# Fitting a minibinder to a UPF0102 protein, swap by swap

The site on ENW51_03355, a UPF0102 protein from a Candidatus Aminicenantes bacterium, poses a mixed chemical problem. It presents a strand edge with backbone groups to pair, hydrophobic side chains to cover, and acidic and basic residues close by. A binder has to meet all of these with one surface.

Target sequence: MENHLPKKTESILTSSHSRQELGQRGEDIACHYLEQKGYKIIARRFRYHRAEIDIIARKGSVLVFIEVKTRRHDEFGYPEESVRKAKKDKLREAALGFLSEKRERSSEYRFDILSILLKSEREYEIAHFEDVF

Starting binder, 92 residues: MEDFFAAAGRRLRNVDDMSREELAELFFEMLSNPEMVSILIEFFKERLKREERSDDDGGVRVYVIKDPKALAREFSEYLPEILEERERRRRR

Co-folded model of the target and the binder:
Amino acid sequence: MENHLPKKTESILTSSHSRQELGQRGEDIACHYLEQKGYKIIARRFRYHRAEIDIIARKGSVLVFIEVKTRRHDEFGYPEESVRKAKKDKLREAALGFLSEKRERSSEYRFDILSILLKSEREYEIAHFEDVF
Amino acid sequence: MEDFFAAAGRRLRNVDDMSREELAELFFEMLSNPEMVSILIEFFKERLKREERSDDDGGVRVYVIKDPKALAREFSEYLPEILEERERRRRR
């Protein structure tokens, strides 16, 4: 659980975003960005066992497995416990599960990270790290 | 106890010896920390002053990193200087 937050009342009022809502907005931003860059969205929130891939997309002949990390500019000081346990093995397992279950026969695939920093309602920065794995 | 930034810096200095899996794990950990992300973004901005601009559309800024290992190599030299500068400022 979160163990340190700024003032709760103002955070609730000035932020309409729970962590779930923030993640959803980040994925929406990511999907729009990817489509504008010529990617075709294949799946969102694909689960295999206990692992989940945020976005699976294709660009040309390359199948791209994408993790989206979204945060607000005014967030402070929390090491993400779930992300400290960053599990490349679990992401690779989920990707292999997708390829097996969907019978995708792409000759090329890669893993990307999209880091999204929300500065305000309509102002954000995207750092797109291609081929991280 | 070593803090997150010092540990990340030490791992980055060994980036050439890292497997793809180790590099990916390092990036996941770094991208999970908001302050580290801010440092990375500032690093990208400085790097882009020397290179091609990213897209900028109505308050949206985009940075595309096509060679994360090369970026990690450059960042490994940048991070220690920033951390040392932050420490000096705190000692005032």

The structures here are predicted, and the effect of each swap is inferred from how the modelled interface scores, so nothing is measured.

At the outset, the binder's second helix lies against target Lys69, Lys88, Ile113, Phe129 and Phe133, while its strand runs alongside target Tyr124 to Glu130. Each step alters the reference, meaning the best design so far, and is compared with it. Swapped residues always belong to the binder.

## Step 1: Lysine in place of Arg20

This swap leaves predicted binding about the same. In the second helix, Arg20 forms a salt bridge with target Asp131, rests against target Phe133 and hydrogen-bonds to its backbone. Lysine keeps the bridge and the packing but drops the hydrogen bond, and binder Glu21 loses its bridge to target Lys88. Either positive side chain seems adequate here. The reference stays.

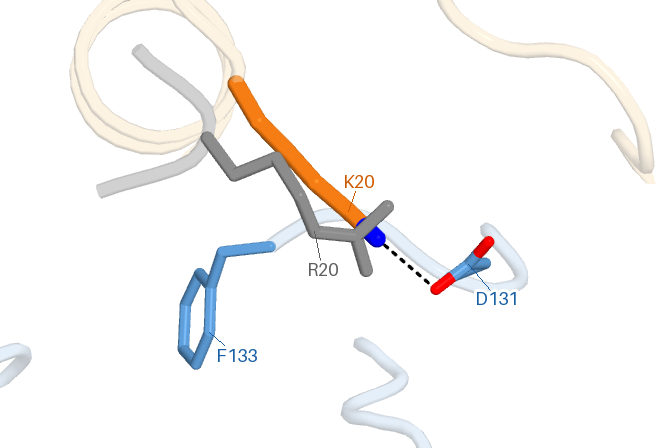
Lysine (orange) in place of binder Arg20 (gray), with target Asp131 and Phe133 (blue). In every panel, a dashed line is a polar contact in that particular model; the discussion ignores those that don't recur across predictions.

## Step 2: Serine in place of Glu25, methionine in place of Arg61

The pair is predicted to weaken binding and is dropped. In the reference, helical Glu25 leans against target Lys88, while strand residue Arg61 pairs its backbone with target Tyr124 and Ile126 and bridges to Glu125. Serine has little reach and methionine no charge, but the variant cannot be placed reliably on the target, so the cause stays open.

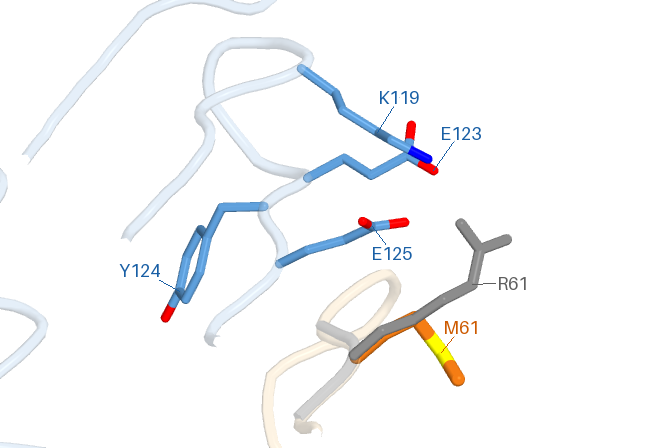
Methionine in place of binder Arg61, with target Lys119, Glu123, Tyr124 and Glu125.

## Step 3: Tyrosine in place of Glu25

The design scores level with the reference, which remains. Tyrosine trades the contact with target Lys88 for Val83, Arg84 and Lys85, and hydrogen-bonds to the Lys85 backbone. Meanwhile binder Arg61 loses its bridge to target Glu125, and binder Leu71 leaves target Phe129. Gains and losses may cancel.

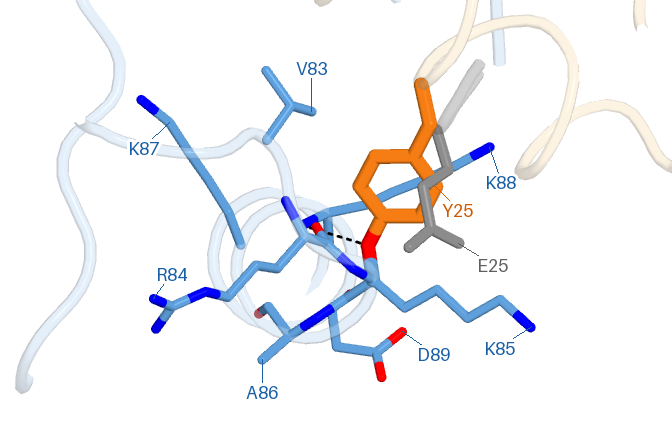
Tyrosine in place of binder Glu25, with the target stretch from Val83 to Asp89.

## Step 4: Threonine in place of Ser32, leucine in place of Ile65

Predicted binding weakens, and neither swap is kept. Ser32, in the second helix, only grazes target Glu80. Ile65 pairs its backbone with target His128 and Glu130 and lies against Phe129. The variant's placement is uncertain. Side chains branched at the beta carbon generally suit strands better than helices, and this pair adds one to a helix while removing one from a strand, so either swap could contribute.

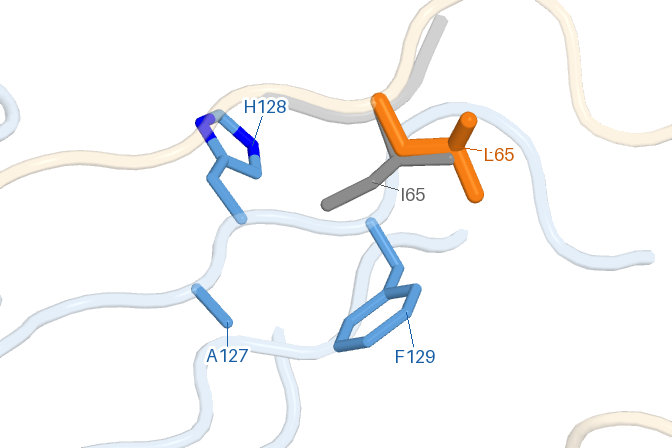
Leucine in place of binder Ile65, with target Ala127, His128 and Phe129.

## Step 5: Lysine in place of Arg20, arginine in place of Phe28

This combination scores below the reference and is set aside. The model finds no dependable arrangement for the complex. Since Lys20 alone is neutral, suspicion falls on Arg28. Phe28 reaches from the second helix to target Glu67, Lys69, Ile113 and Phe133, and arginine would probably bring a charge onto hydrophobic surface beside a lysine.

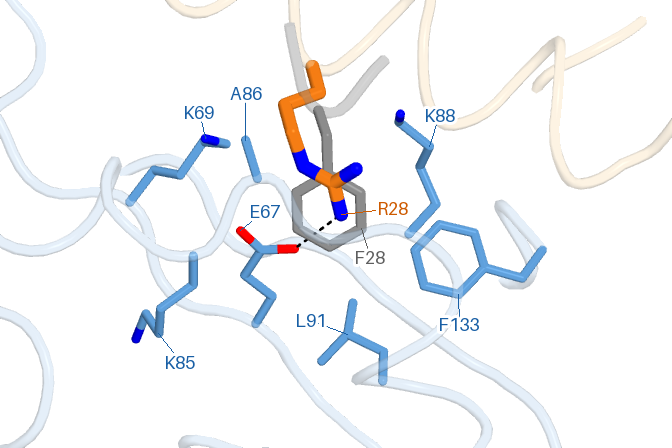
Arginine in place of binder Phe28, with target residues including Glu67, Lys69, Lys88 and Phe133.

## Step 6: Methionine in place of Phe28

No clear change in binding is predicted. Methionine still meets target Glu67, Lys69 and Ile113, though it misses Phe133. Binder Glu29 gains a salt bridge to target Arg84, and binder Leu31 reaches target Ser115. Together with step 5, this suggests that position 28 needs nonpolar bulk but can do without a ring. Phenylalanine stays.

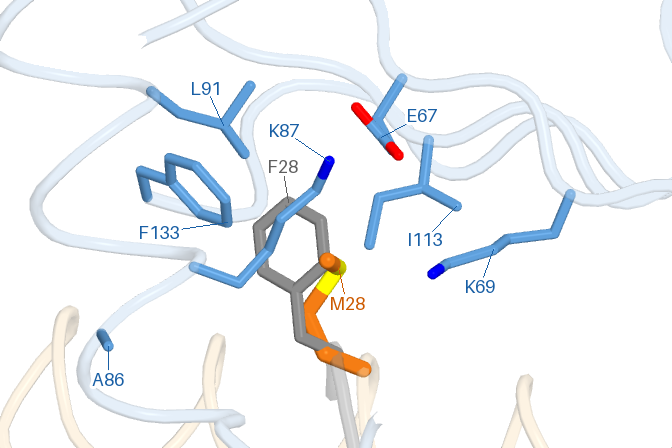
Methionine in place of binder Phe28, with target residues including Glu67, Lys69, Ile113 and Phe133.

## Step 7: Threonine in place of Glu21, leucine in place of Val62

These swaps score far below the reference and are discarded. Helical Glu21 bridges to target Lys88, although it also sits near the like-charged Asp89. Strand residue Val62 nestles against target Tyr33 and Ile126. Threonine gives up the charge and leucine alters the strand's shape, but with no trustworthy model of the complex their effects cannot be separated.

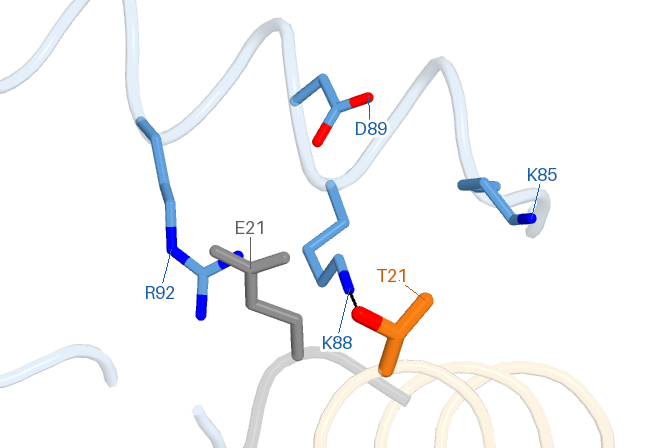
Threonine in place of binder Glu21, with target Lys85, Lys88, Asp89 and Arg92.

## Step 8: Phenylalanine in place of Tyr63, proline in place of Ile65

A large loss of binding is predicted, so the reference stands. Both positions pair backbone to backbone with the target, Tyr63 with Ile126 and His128, and Ile65 with His128 and Glu130. The variant has no settled position. Phenylalanine merely removes a hydroxyl, whereas proline lacks the amide hydrogen used in strand pairing. Proline is thus the likelier cause, though it is not tested alone.

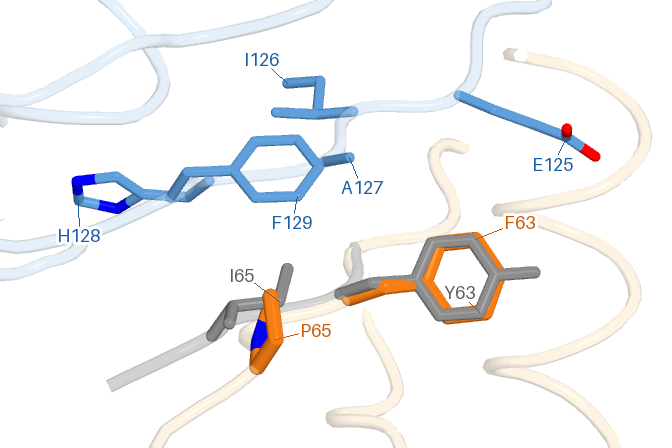
Phenylalanine and proline in place of binder Tyr63 and Ile65, with target Glu125 to Phe129.

## Step 9: Aspartate in place of Glu29, methionine in place of Arg61

The result scores about even with the reference and is not adopted. Helical Glu29 just brushes target Arg84, and the shorter aspartate finds no lasting partner. Met61 retains the backbone bonds to target Tyr124 and Ile126 and lies against Glu125, without the salt bridge or the nearby like charge of Lys119. Its tolerance here hints that the loss in step 2 involves Ser25, alone or in combination.

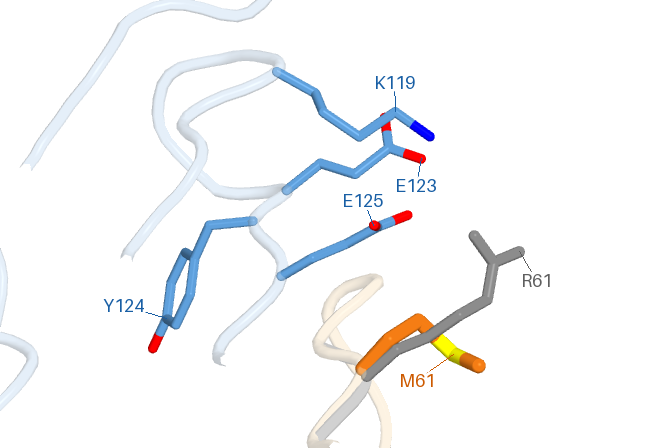
Methionine in place of binder Arg61, with target Lys119 and Glu123 to Glu125.

## Step 10: Asparagine in place of Ser32

Predicted binding is essentially unchanged, and so is the reference. Where serine skims target Glu80, asparagine skims Lys69, Pro79, Ser82 and Val83. Binder Glu21 and Arg61 also lose their salt bridges. A wider spread of glancing contacts apparently adds little.

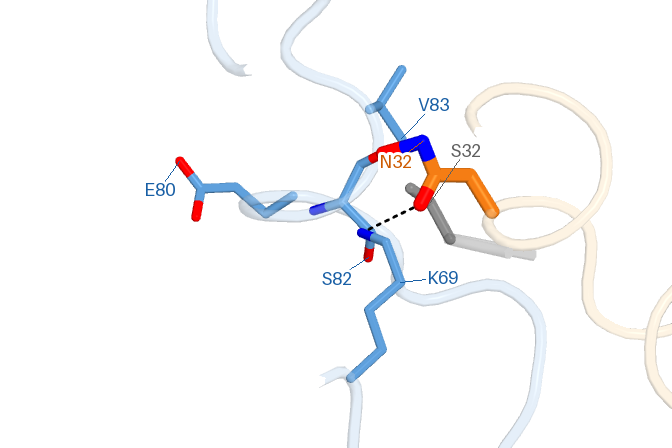
Asparagine in place of binder Ser32, with target Lys69, Glu80, Ser82 and Val83.

## Step 11: Asparagine in place of Pro68

This swap is predicted to strengthen binding, and the design becomes the reference. Pro68 sits in the fourth helix, just beyond the strand, against target Glu130 and Val132. Asparagine exchanges that packing for a hydrogen bond to the Glu130 backbone. It plausibly secures the end of the strand pairing with a bond that proline cannot donate.

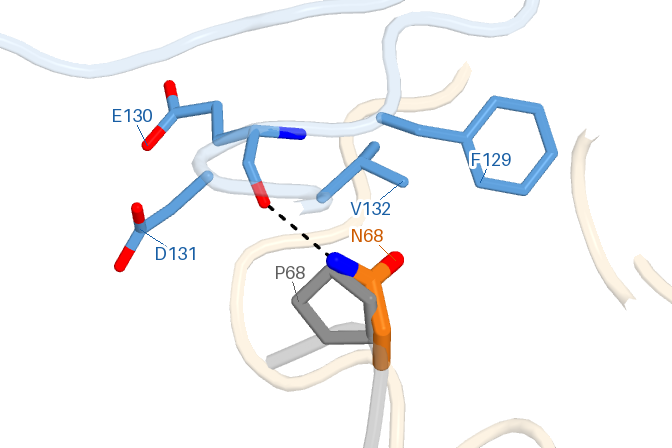
Asparagine in place of binder Pro68, with target Phe129 to Val132.

## Step 12: Valine in place of Glu29, glutamine in place of Leu31

The pair scores below the new reference and is not retained. Glu29 now touches target Val83, a contact that valine loses. Leu31, also in the second helix, covers target Ile113 and Phe129, whereas glutamine makes only faint contact with these and with Lys69 and Arg71. A polar amide is probably a poor cover for this patch, though Val29 may share the cost.

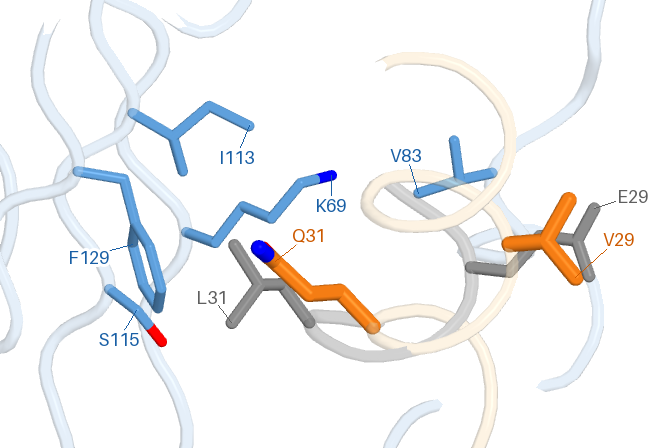
Glutamine and valine in place of binder Leu31 and Glu29, with target Lys69, Val83, Ile113, Ser115 and Phe129.

## Step 13: Phenylalanine in place of Leu31

Binding is predicted to weaken, so leucine stays. The ring meets the same target residues, Ile113 and Phe129, and binder Tyr63 even gains contact with target Glu125. The contacts do not explain the loss. Perhaps the position needs leucine's shape as well as its hydrophobicity.

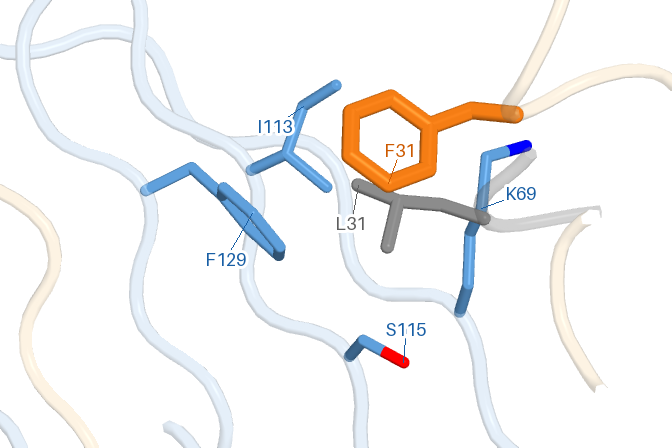
Phenylalanine in place of binder Leu31, with target Lys69, Ile113, Ser115 and Phe129.

## Step 14: Lysine in place of Arg20, glutamate in place of Ser32

Together these score above the reference, and both are carried forward. Lys20 keeps the bridge to target Asp131 and the contact with Phe133, and adds Val132. Ser32 in the outgoing reference touches target Ser82 and Val83, with a backbone hydrogen bond to Arg71. Glutamate forms salt bridges with target Lys69 and Arg71 and lies against Arg84.

An acid suits this basic cluster in a way that neutral asparagine cannot. Because Lys20 alone makes no difference in the starting design, Glu32 is the more probable source of the gain, although it is not tested separately.

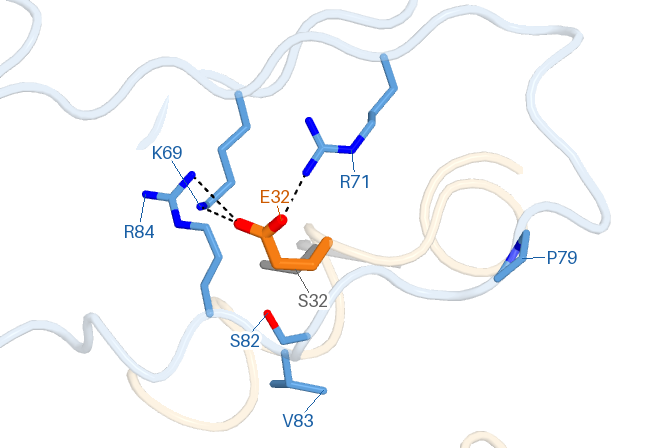
Glutamate in place of binder Ser32, with target residues including Lys69, Arg71 and Arg84.

## Step 15: Glutamine in place of Arg61, arginine in place of Asn68

Predicted binding falls sharply, and the reference is kept. The model can no longer position the binder with confidence. Arg61 here contributes through backbone bonds to target Tyr124 and Ile126, which glutamine could in principle preserve. The much longer arginine may be unable to reproduce Asn68's bond to the target Glu130 backbone, but neither swap is isolated.

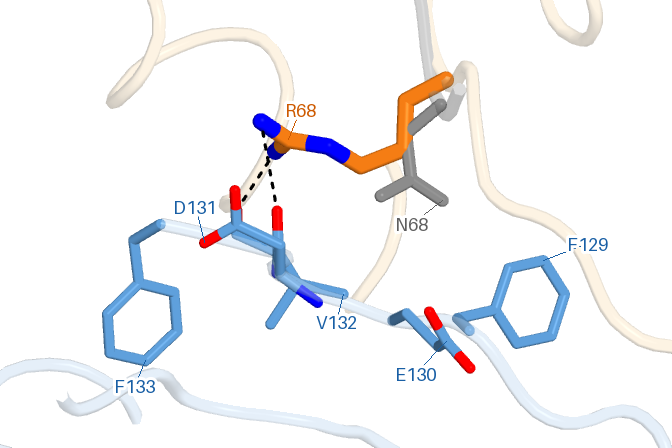
Arginine in place of binder Asn68, with target Phe129 to Phe133.

## Step 16: Tryptophan in place of Glu21, asparagine in place of Gly59

This design scores below the reference and goes no further. Glu21 touches target Lys88, and tryptophan extends that contact to Arg92 and Phe133. In the loop before the strand, Asn59 keeps glycine's backbone bond to target Tyr124. The contacts alone do not account for the decline. Losing an acid near basic residues, or losing glycine's flexibility, might.

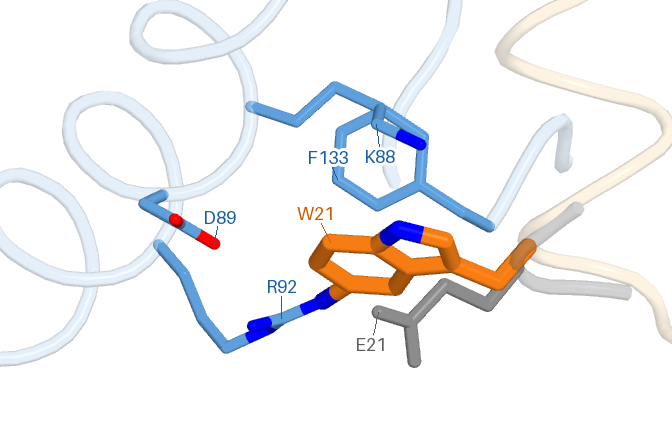
Tryptophan in place of binder Glu21, with target Lys88, Asp89, Arg92 and Phe133.

## Step 17: Glycine in place of Ala24, phenylalanine in place of Ile41

Stronger binding is predicted, making this the reference. In the second helix, Ala24 rests against target Val132 and Phe133, while glycine only grazes them and Lys88. In the third helix, Ile41 touches target Glu125, while phenylalanine spreads over Ser115, Leu117, Glu125, Ile126 and Ala127. Fuller coverage of the target's strands is an appealing explanation, but glycine may also let its helix settle differently, so the gain belongs to the pair.

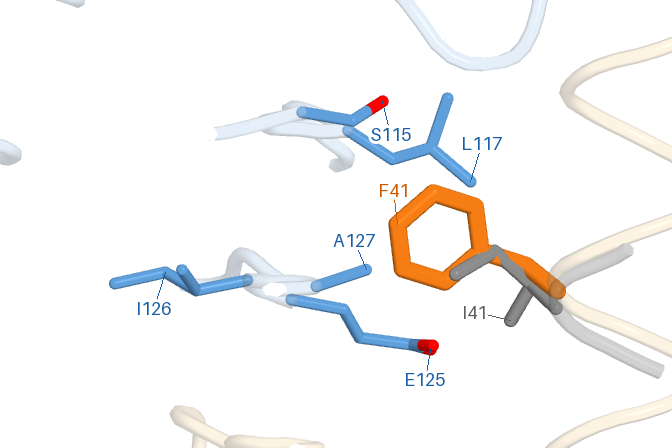
Phenylalanine in place of binder Ile41, with target Ser115, Leu117, Glu125, Ile126 and Ala127.

## Step 18: Arginine in place of Phe27, alanine in place of Gly59

The variant scores far below the reference, and both swaps are dropped. Phe27, in the second helix, lies against target Phe129, but arginine contacts Val132 instead. Ala59 keeps the backbone bond to target Tyr124. Binder Leu71 also leaves target Phe129, and binder Lys45 loses its bridge to target Glu125. New contacts elsewhere, including a bridge from binder Glu25 to target Lys88, do not compensate.

Uncovering Phe129 is a plausible cause. Both designs that replace Gly59 score lower, however, so that swap may matter too.

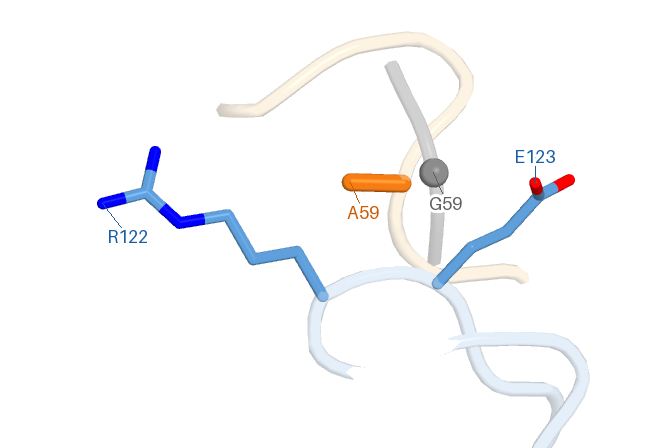
Alanine in place of binder Gly59, with target Arg122 and Glu123.

## The resulting design

The best design overall comes from step 17 and carries Lys20, Gly24, Glu32, Phe41 and Asn68. It scores far above the starting binder, and its interface is predicted with confidence.

Final sequence: MEDFFAAAGRRLRNVDDMSKEELGELFFEMLENPEMVSILFEFFKERLKREERSDDDGGVRVYVIKDNKALAREFSEYLPEILEERERRRRR

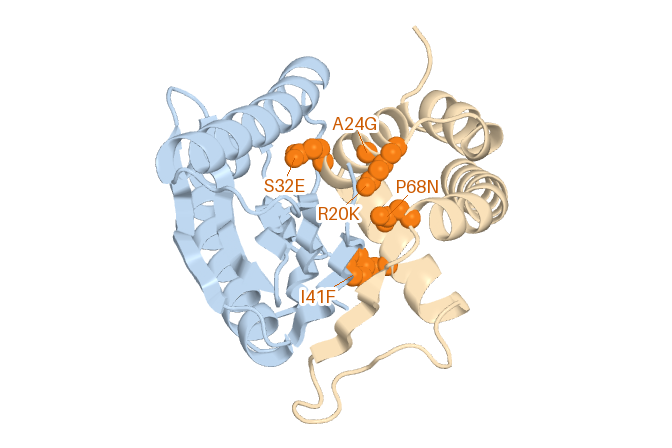
The final complex, with the target pale blue, the binder pale orange and the side chains that differ from the start as orange spheres.

## What this target wants from a binder

The predictions favor an unbroken strand pairing, in which binder residues 59, 61, 63 and 65 bond to the backbone of target Tyr124 to Glu130. Asparagine at 68 adds a bond at the end, the only gain traced to a single swap. Val62 and Ile65 supply beta-branched packing, and designs that replace them or Gly59 score lower, though always with a second swap present.

They also favor nonpolar cover for target Ile113, Phe129 and Phe133, from binder Phe27, phenylalanine or methionine at 28, and leucine at 31. Binder Phe44 and Leu71 help cover target Phe129, and Phe41, introduced with Gly24, extends the cover toward target Leu117.

Around this core, the models prefer complementary charges: binder Glu32 facing target Lys69 and Arg71, Glu21 facing target Lys88 and Arg92, and lysine or arginine at 20 facing target Asp131. Binder Lys45 and Lys66 bridge to target Glu125 and Glu130.

The predictions argue against proline in the strand, charged or polar side chains in the hydrophobic core, and phenylalanine at 31. Extra contacts alone do not ensure a gain in predicted binding.